Scientist: What is the target, and where does the binder sit?

Colleague: It is a Cupin 2 conserved barrel domain-containing protein. The binder, a nanobody, sits against a short helical segment and neighbouring loops and strands. All structures and binding effects here are computed predictions that only experiments could confirm.

Scientist: Here are the sequences, numbered sequentially rather than by an antibody scheme.

Target: MSLPSMQKANLDVIPLDTHGKISKQTAELHGVAVTKVTFNPGARWSTDLRDYAGTSSCELPHVALVLSGTLAVRMDDGSEERFSKNDIMMLPPGHDAWCEGDQPAVFVEFSRGGEYYDDQKR

Starting nanobody: EVQLQESGGGLVQAGGSLRLSCAASGSISSIKSAGWYRQAPGKQREVVAVILSDGSIEYVDSVKGRFTISRDNAKNTVYLQMNSLKPEDTAVYYCNVRREKGIVYEEWGKGTLVTVSS

A model of the two together, with the target as the first chain:
């Protein structure tokens, strides 16, 4: 019943959760998960995270801001796009992604679980 | 690769002070940030204090005003001055560095035990 207070987190102080060449740092603020993701050169979701996720393609929707490097994304329908510094990406479920080039691809994603694509009204 | 060696832990009474040291060696030119984390028995490892790549410092709220992180770049050593220690500060304290040389990676020390008795 009280108004929510301000929350602050600094993702750079959160230990890396590393799977192969991909690392994540996650904070949760009032039900919004905010994750800094690093794809080191050579990183690919299907190589580095698929077994952990248990699906053939990434099923999580993403809204994210790219901080540096280049992330390439292929949707299950075959469409492709590349995202670089200051690009905002909206990625529906059903994709693969990889780091292009010799610089890590670093982005911050925001998620309320699957609710970004949920048609129900809150 | 970077090797980290912590020292300075021990047993201290509540209200006391300790100074932890973490000496880094190896490929140290790639280090971008360094900090201290702690893990109490049965709990997850948590941040204590970190010097970030831009030189700014973050502390967990429970240690602000009591703990001070600093570094000596000539000795490649990061310090944690812990004052006004409380029993809830009892934990294994770990040094952590993050580095970048074409990749983003972190290294952990083996830890040093701090026990604060009432």
């Amino acid at each position: 019943m009280s108004l929510p207070s301000m929350q602050k987190a600094n993702l750079d102080v959160i230990p890396l959760d590393t799977h192969g060449k991909i690392s994540k740092q996650t904070a949760e603020l009032h039900g919004v998960a905010v994750t800094k993701v690093t794809f080191n050169p050579g990183a690919r979701w299907s190589t580095d995270l698929r077994d952990y996720a248990g699906t053939s393609s990434c099923e999580l929707p993403h809204v994210a801001l790219v901080l540096s490097g280049t992330l390439a994304v292929r949707m299950d329908d075959g469409s492709e796009e590349r995202f670089s510094k200051n690009d905002i990406m909206m990625l529906p479920p059903g994709h693969d992604a990889w780091c292009e080039g010799d610089q890590p691809a670093v982005f911050v994603e925001f998620s309320r679980g699957g609710e970004y694509y949920d048609d129900q009204k809150r | 690769e970077v090797q980290l060696q912590e020292s300075g832990g021990g047993l201290v009474q509540a209200g006391g002070s300790l100074r932890l040291s973490c000496a880094a060696s190896g490929s140290i030119s790639s280090i971008k940030s360094a900090g201290w984390y702690r893990q109490a028995p049965g709990k997850q490892r948590e941040v204590v204090a970190v010097i970030l790549s831009d030189g700014s410092i973050e502390y967990v709220d429970s240690v602000k005003g009591r703990f001070t992180i600093s570094r000596d770049n000539a000795k490649n050593t990061v310090y944690l001055q812990m004052n006004s220690l409380k029993p809830e500060d009892t934990a294994v304290y770990y040094c952590n560095v993050r580095r970048e040389k074409g990749i983003v990676y972190e290294e952990w020390g083996k830890g040093t035990l701090v026990t604060v008795s009432s």

What touches what?

Colleague: Binder framework residues Y37, V47 and W108 cover target V13 and P15. In CDR2, V50, L52 and E58 meet target N10, D12 and V13. In CDR3, R98 hydrogen-bonds to the target backbone at D12 and I14, V104 at N40, and E106 at L16.

Scientist: How does R98K/E106Y fare?

Colleague: It comes out far behind in the prediction. No reliable binding arrangement emerges. Losing the backbone hydrogen bonds of both original side chains may be responsible, but the mutations cannot be judged separately.

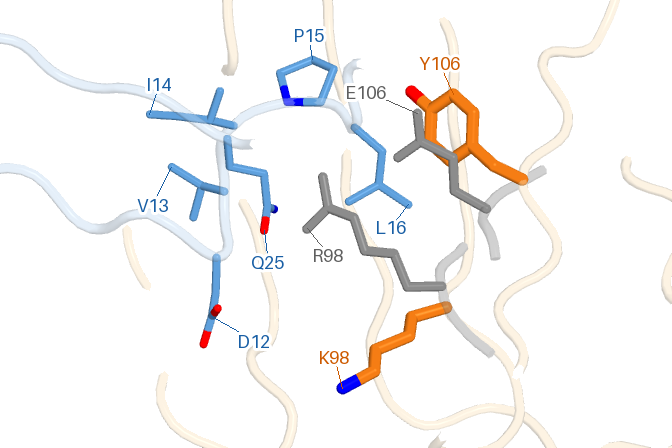
R98K/E106Y is overlaid on the earlier pose, with old side chains gray, new ones orange, and target D12 through L16 and Q25 blue. Here and below, any dashes link polar atoms that lie close in one sampled model; the text follows the consensus of the predictions, so the two can differ.

Scientist: What about K101D in CDR3?

Colleague: It is a better predicted binder and becomes the template, the base for further mutations. Neither residue holds a target contact, so the charge reversal presumably acts indirectly. Binder R98 gains contact with target L16.

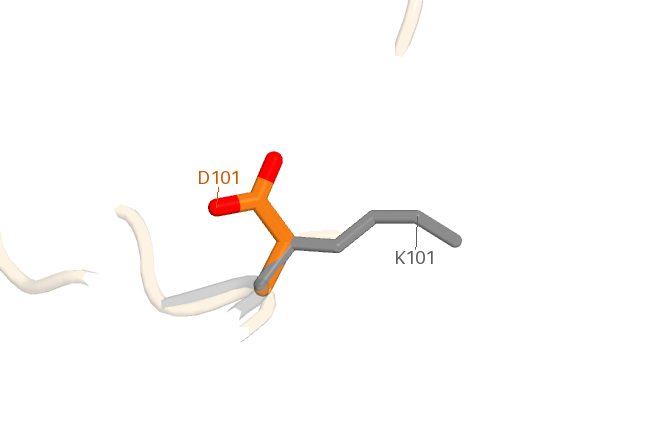
K101D is shown with no target residue close enough to draw.

Scientist: And K32Y/S33V/I103D, spanning CDR1 and CDR3?

Colleague: This design comes out ahead in the prediction, and all three mutations join the template. Position 32 has no lasting contact, V33 newly touches target D12, and D103 meets target N40 as isoleucine does. Binder L52 gains target N10, while Y37 loses its packing against target V13 and R98 its bond to target I14. No single mutation can take the credit.

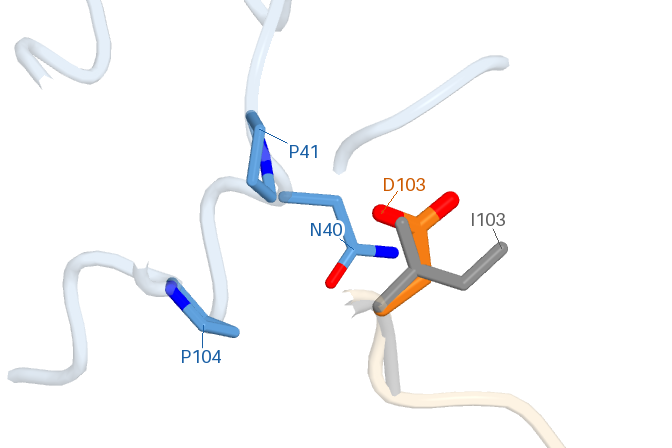
I103D is shown with target N40, P41 and P104.

Scientist: What does E100P/E106D do in CDR3?

Colleague: It gives a far poorer predicted binder, with no dependable placement. In the template, E100 grazes target P104 and E106 bonds to target L16. Proline may constrain the loop, and aspartate has less reach.

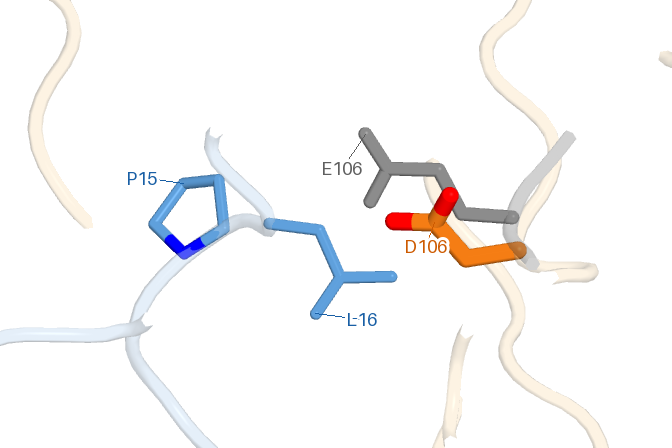
E106D is shown with target P15 and L16.

Scientist: And E106D alone?

Colleague: That also falls far behind in the prediction. Aspartate keeps both the hydrogen bond and the packing with target L16, so the contacts don't explain the loss. Perhaps the shorter side chain makes them with poorer geometry.

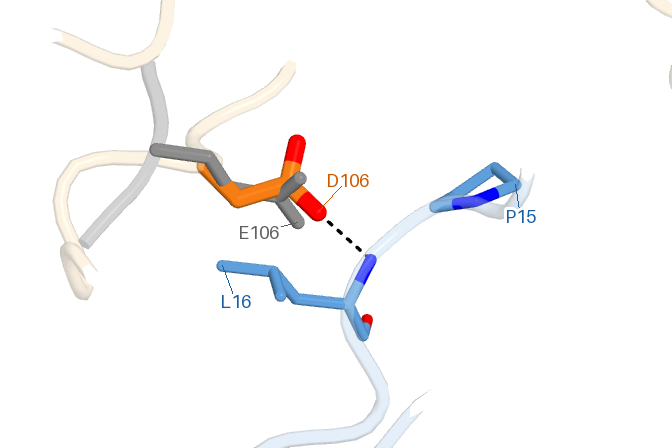
The single mutation E106D appears beside target P15 and L16.

Scientist: How about L52Y/R98N?

Colleague: The prediction puts it far behind, without a trustworthy pose. Tyrosine may crowd leucine's place against target N10 and D12, while asparagine probably cannot span target D12 and L16 as arginine does.

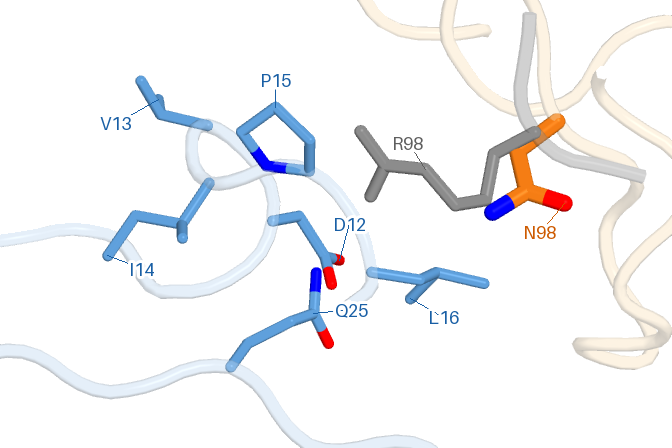
R98N is overlaid on the earlier pose, with target D12 through L16 and Q25.

Scientist: What happens with V33I/Y105W?

Colleague: It comes out about level in the prediction, so the template stays. Isoleucine keeps valine's contact with target D12. In CDR3, tyrosine brushes target L16, and tryptophan adds only glancing contact with target T18, G20 and N40. Binder V47 and L52 lose target V13 and N10, respectively.

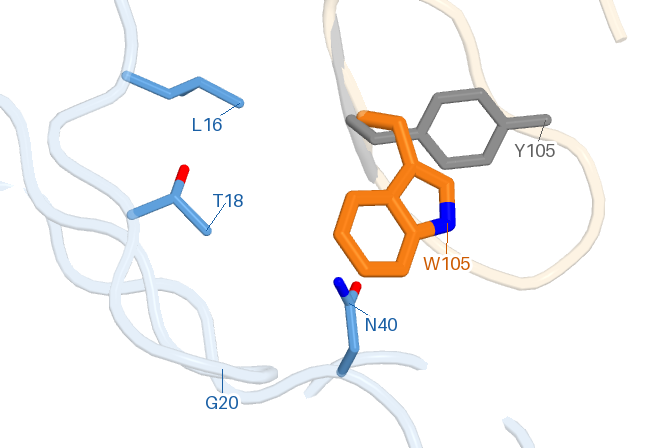
Y105W is shown with target L16, T18, G20 and N40.

Scientist: And I28L/Y32D/A34V in CDR1?

Colleague: Predicted binding is essentially unchanged, and the template stays. None of these positions steadily touches the target, before or after. Binder R98 regains its bond to target I14 and E106 touches target P15, but L52 loses target N10 and E100 sits near the like-charged target D12. These shifts may cancel.

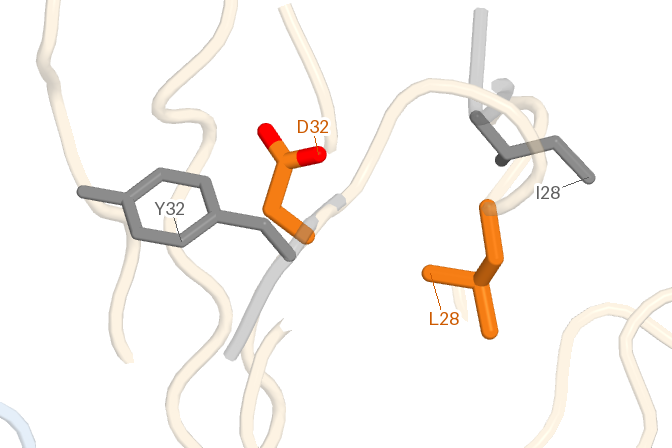
Y32D and I28L are shown with no target residue close enough to draw.

Scientist: How does L52D/V104L do?

Colleague: It is a much poorer predicted binder, and its placement is uncertain. Aspartate would put negative charge beside target D12. Leucine may fit badly where valine nestles against target T38 and P104, disturbing the backbone bond to target N40.

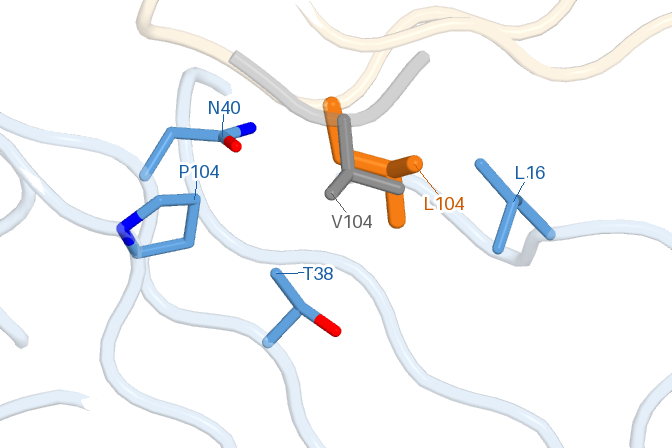
V104L is shown with target L16, T38, N40 and P104.

Scientist: What about R98Y/D103Y/V104T?

Colleague: It lands far behind in the prediction, with no convincing complex. The tyrosines replace residues touching target D12, L16 and N40, and threonine brings a hydroxyl into valine's nonpolar contact. Any of these could hurt.

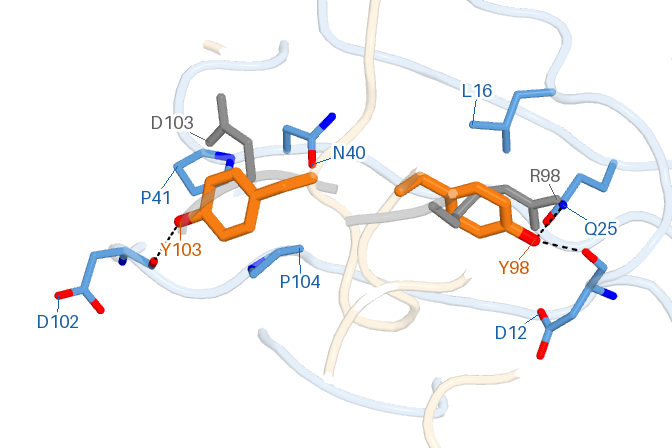
R98Y and D103Y appear with target residues including D12, L16, N40 and P104.

Scientist: And R98H by itself?

Colleague: That makes a far poorer predicted binder, again without a reliable pose. Replacing arginine is therefore enough. Histidine, shorter and mostly neutral, probably cannot reach the backbone of target D12 while lying against target L16.

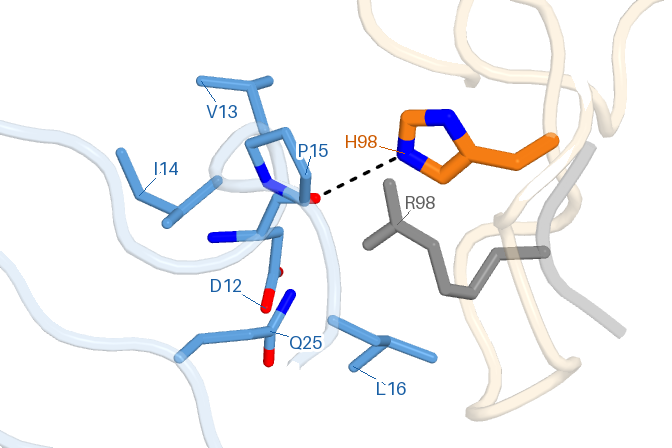
R98H is shown with target D12 through L16 and Q25.

Scientist: What does R98E/D103N give?

Colleague: It comes out far behind in the prediction and cannot be placed with confidence. Charged glutamate cannot donate arginine's hydrogen bond and may repel target D12. The effect of asparagine beside target N40 is not isolated.

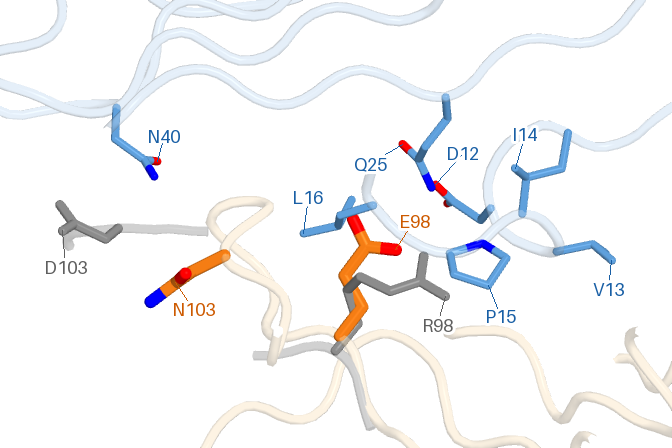
R98E/D103N is overlaid on the earlier pose, with target D12 through L16, Q25 and N40.

Scientist: How about E100M/Y105T?

Colleague: This is a better predicted binder and becomes the template. Positions 100 and 105 still only graze target P104 and L16, respectively, while binder E106 gains contact with target P15. Removing a charge or trimming bulk may help CDR3 settle, though neither is tested alone.

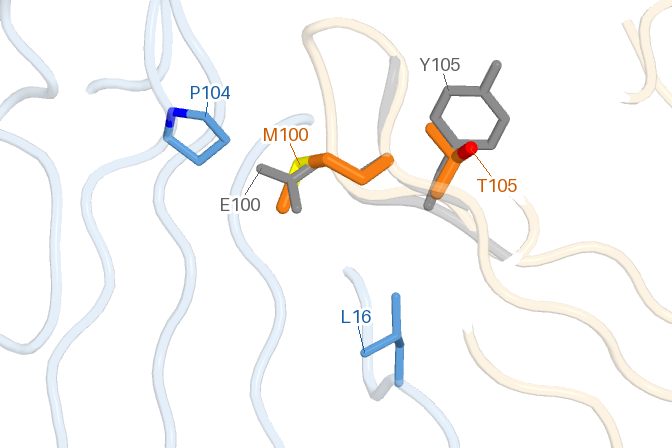
E100M/Y105T is shown with target L16 and P104.

Scientist: And L52N/M100V?

Colleague: It roughly ties in the prediction and is not carried forward. Asparagine keeps contact with target D12 but not N10, and valine loses methionine's faint touch on target P104. Binder S53 gains hydrogen bonds to target D12, perhaps offsetting the loss of a template salt bridge between binder E58 and target K8.

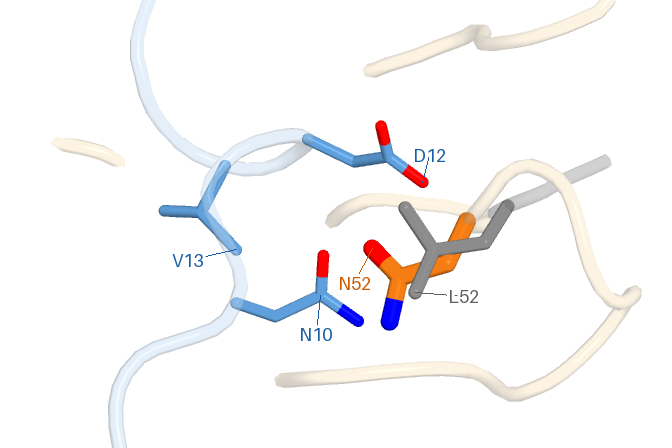
L52N is shown with target N10, D12 and V13.

Scientist: What happens with R98F/G102T/V104A?

Colleague: The prediction leaves it far behind, with no settled pose. Phenylalanine cannot make arginine's hydrogen bond, and alanine offers target T38 and P104 less surface. Threonine may also crowd the spot where glycine skims target P41, D102 and P104.

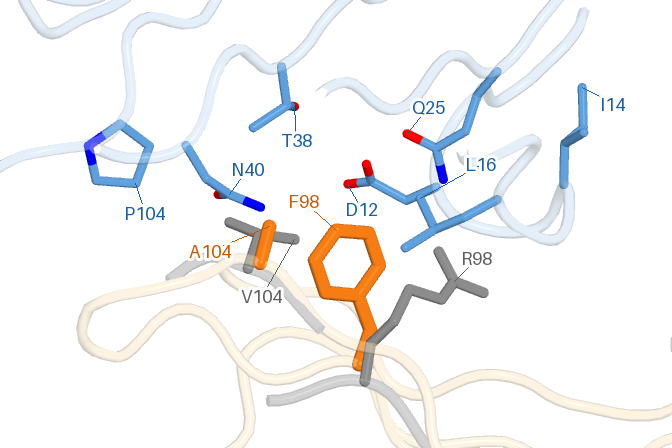
R98F and V104A appear with target residues including D12, L16, T38 and P104.

Scientist: And G102N/V104A/E106D?

Colleague: It is a much poorer predicted binder. Asparagine only skims target P41 and P104. Alanine keeps the backbone bond to target N40 but loses target T38 and P104, while aspartate keeps target L16 but loses P15. Binder Y32 gains a hydrogen bond to target D12. Since E106D alone is costly, alanine's share is unclear.

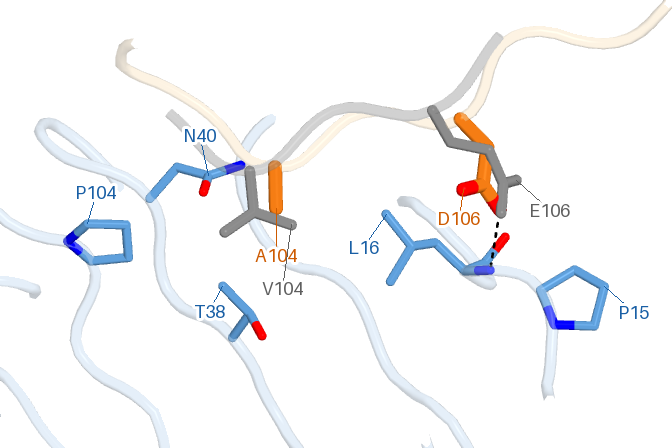
V104A and E106D are shown with target P15, L16, T38, N40 and P104.

Scientist: How does L52M/R98N fare?

Colleague: It comes out behind in the prediction. Methionine keeps target N10 and D12 and adds V13, but asparagine loses arginine's hydrogen bond and merely brushes target D12, L16 and Q25. Binder V47 loses target V13, and E58 its salt bridge. New bonds from binder S53 to target D12 may soften the loss.

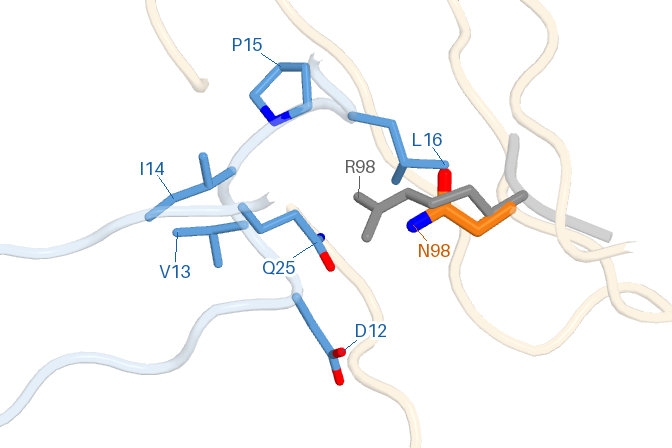
R98N is shown with target D12 through L16 and Q25.

Scientist: Which design is best overall?

Colleague: The template carrying K32Y/S33V/E100M/K101D/I103D/Y105T. It is a far better predicted binder than the start, with a confidently modelled interface.

Final nanobody: EVQLQESGGGLVQAGGSLRLSCAASGSISSIYVAGWYRQAPGKQREVVAVILSDGSIEYVDSVKGRFTISRDNAKNTVYLQMNSLKPEDTAVYYCNVRRMDGDVTEEWGKGTLVTVSS

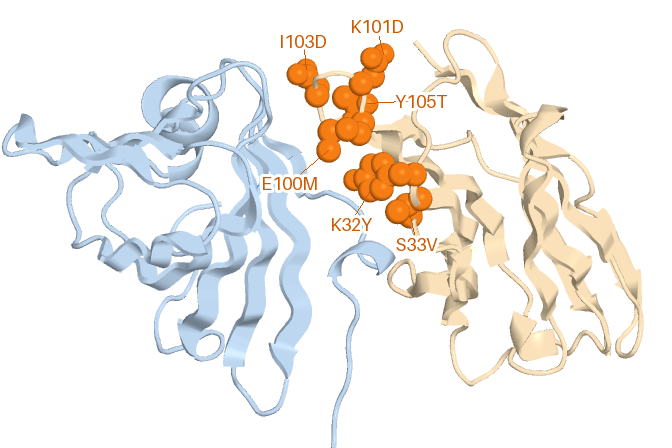
The final complex shows the target in pale blue and the binder in pale orange, with side chains that differ from the start as orange spheres.

Scientist: So what does this target want from a binder?

Colleague: The predictions favor long CDR3 side chains that reach its backbone: R98 for target D12 and E106 for target L16. They also appear to favor compact, nonpolar V104 against target T38 and P104, with its backbone bonded to target N40, though V104 is never mutated alone.

Around these, binder Y37, V47, V50 and W108 give target V13 and P15 aromatic and aliphatic cover, and E58 pairs with target K8, all untested by mutation. Binder L52 lies against target N10 and D12, where asparagine also seems tolerable.

The predicted gains come from the interface's edges, in designs carrying V33, M100, D101, D103 and T105, so that is the region to vary. Avoid replacing R98 or shortening E106, and be wary of changing V104 or placing an acid or a bulky ring at binder position 52.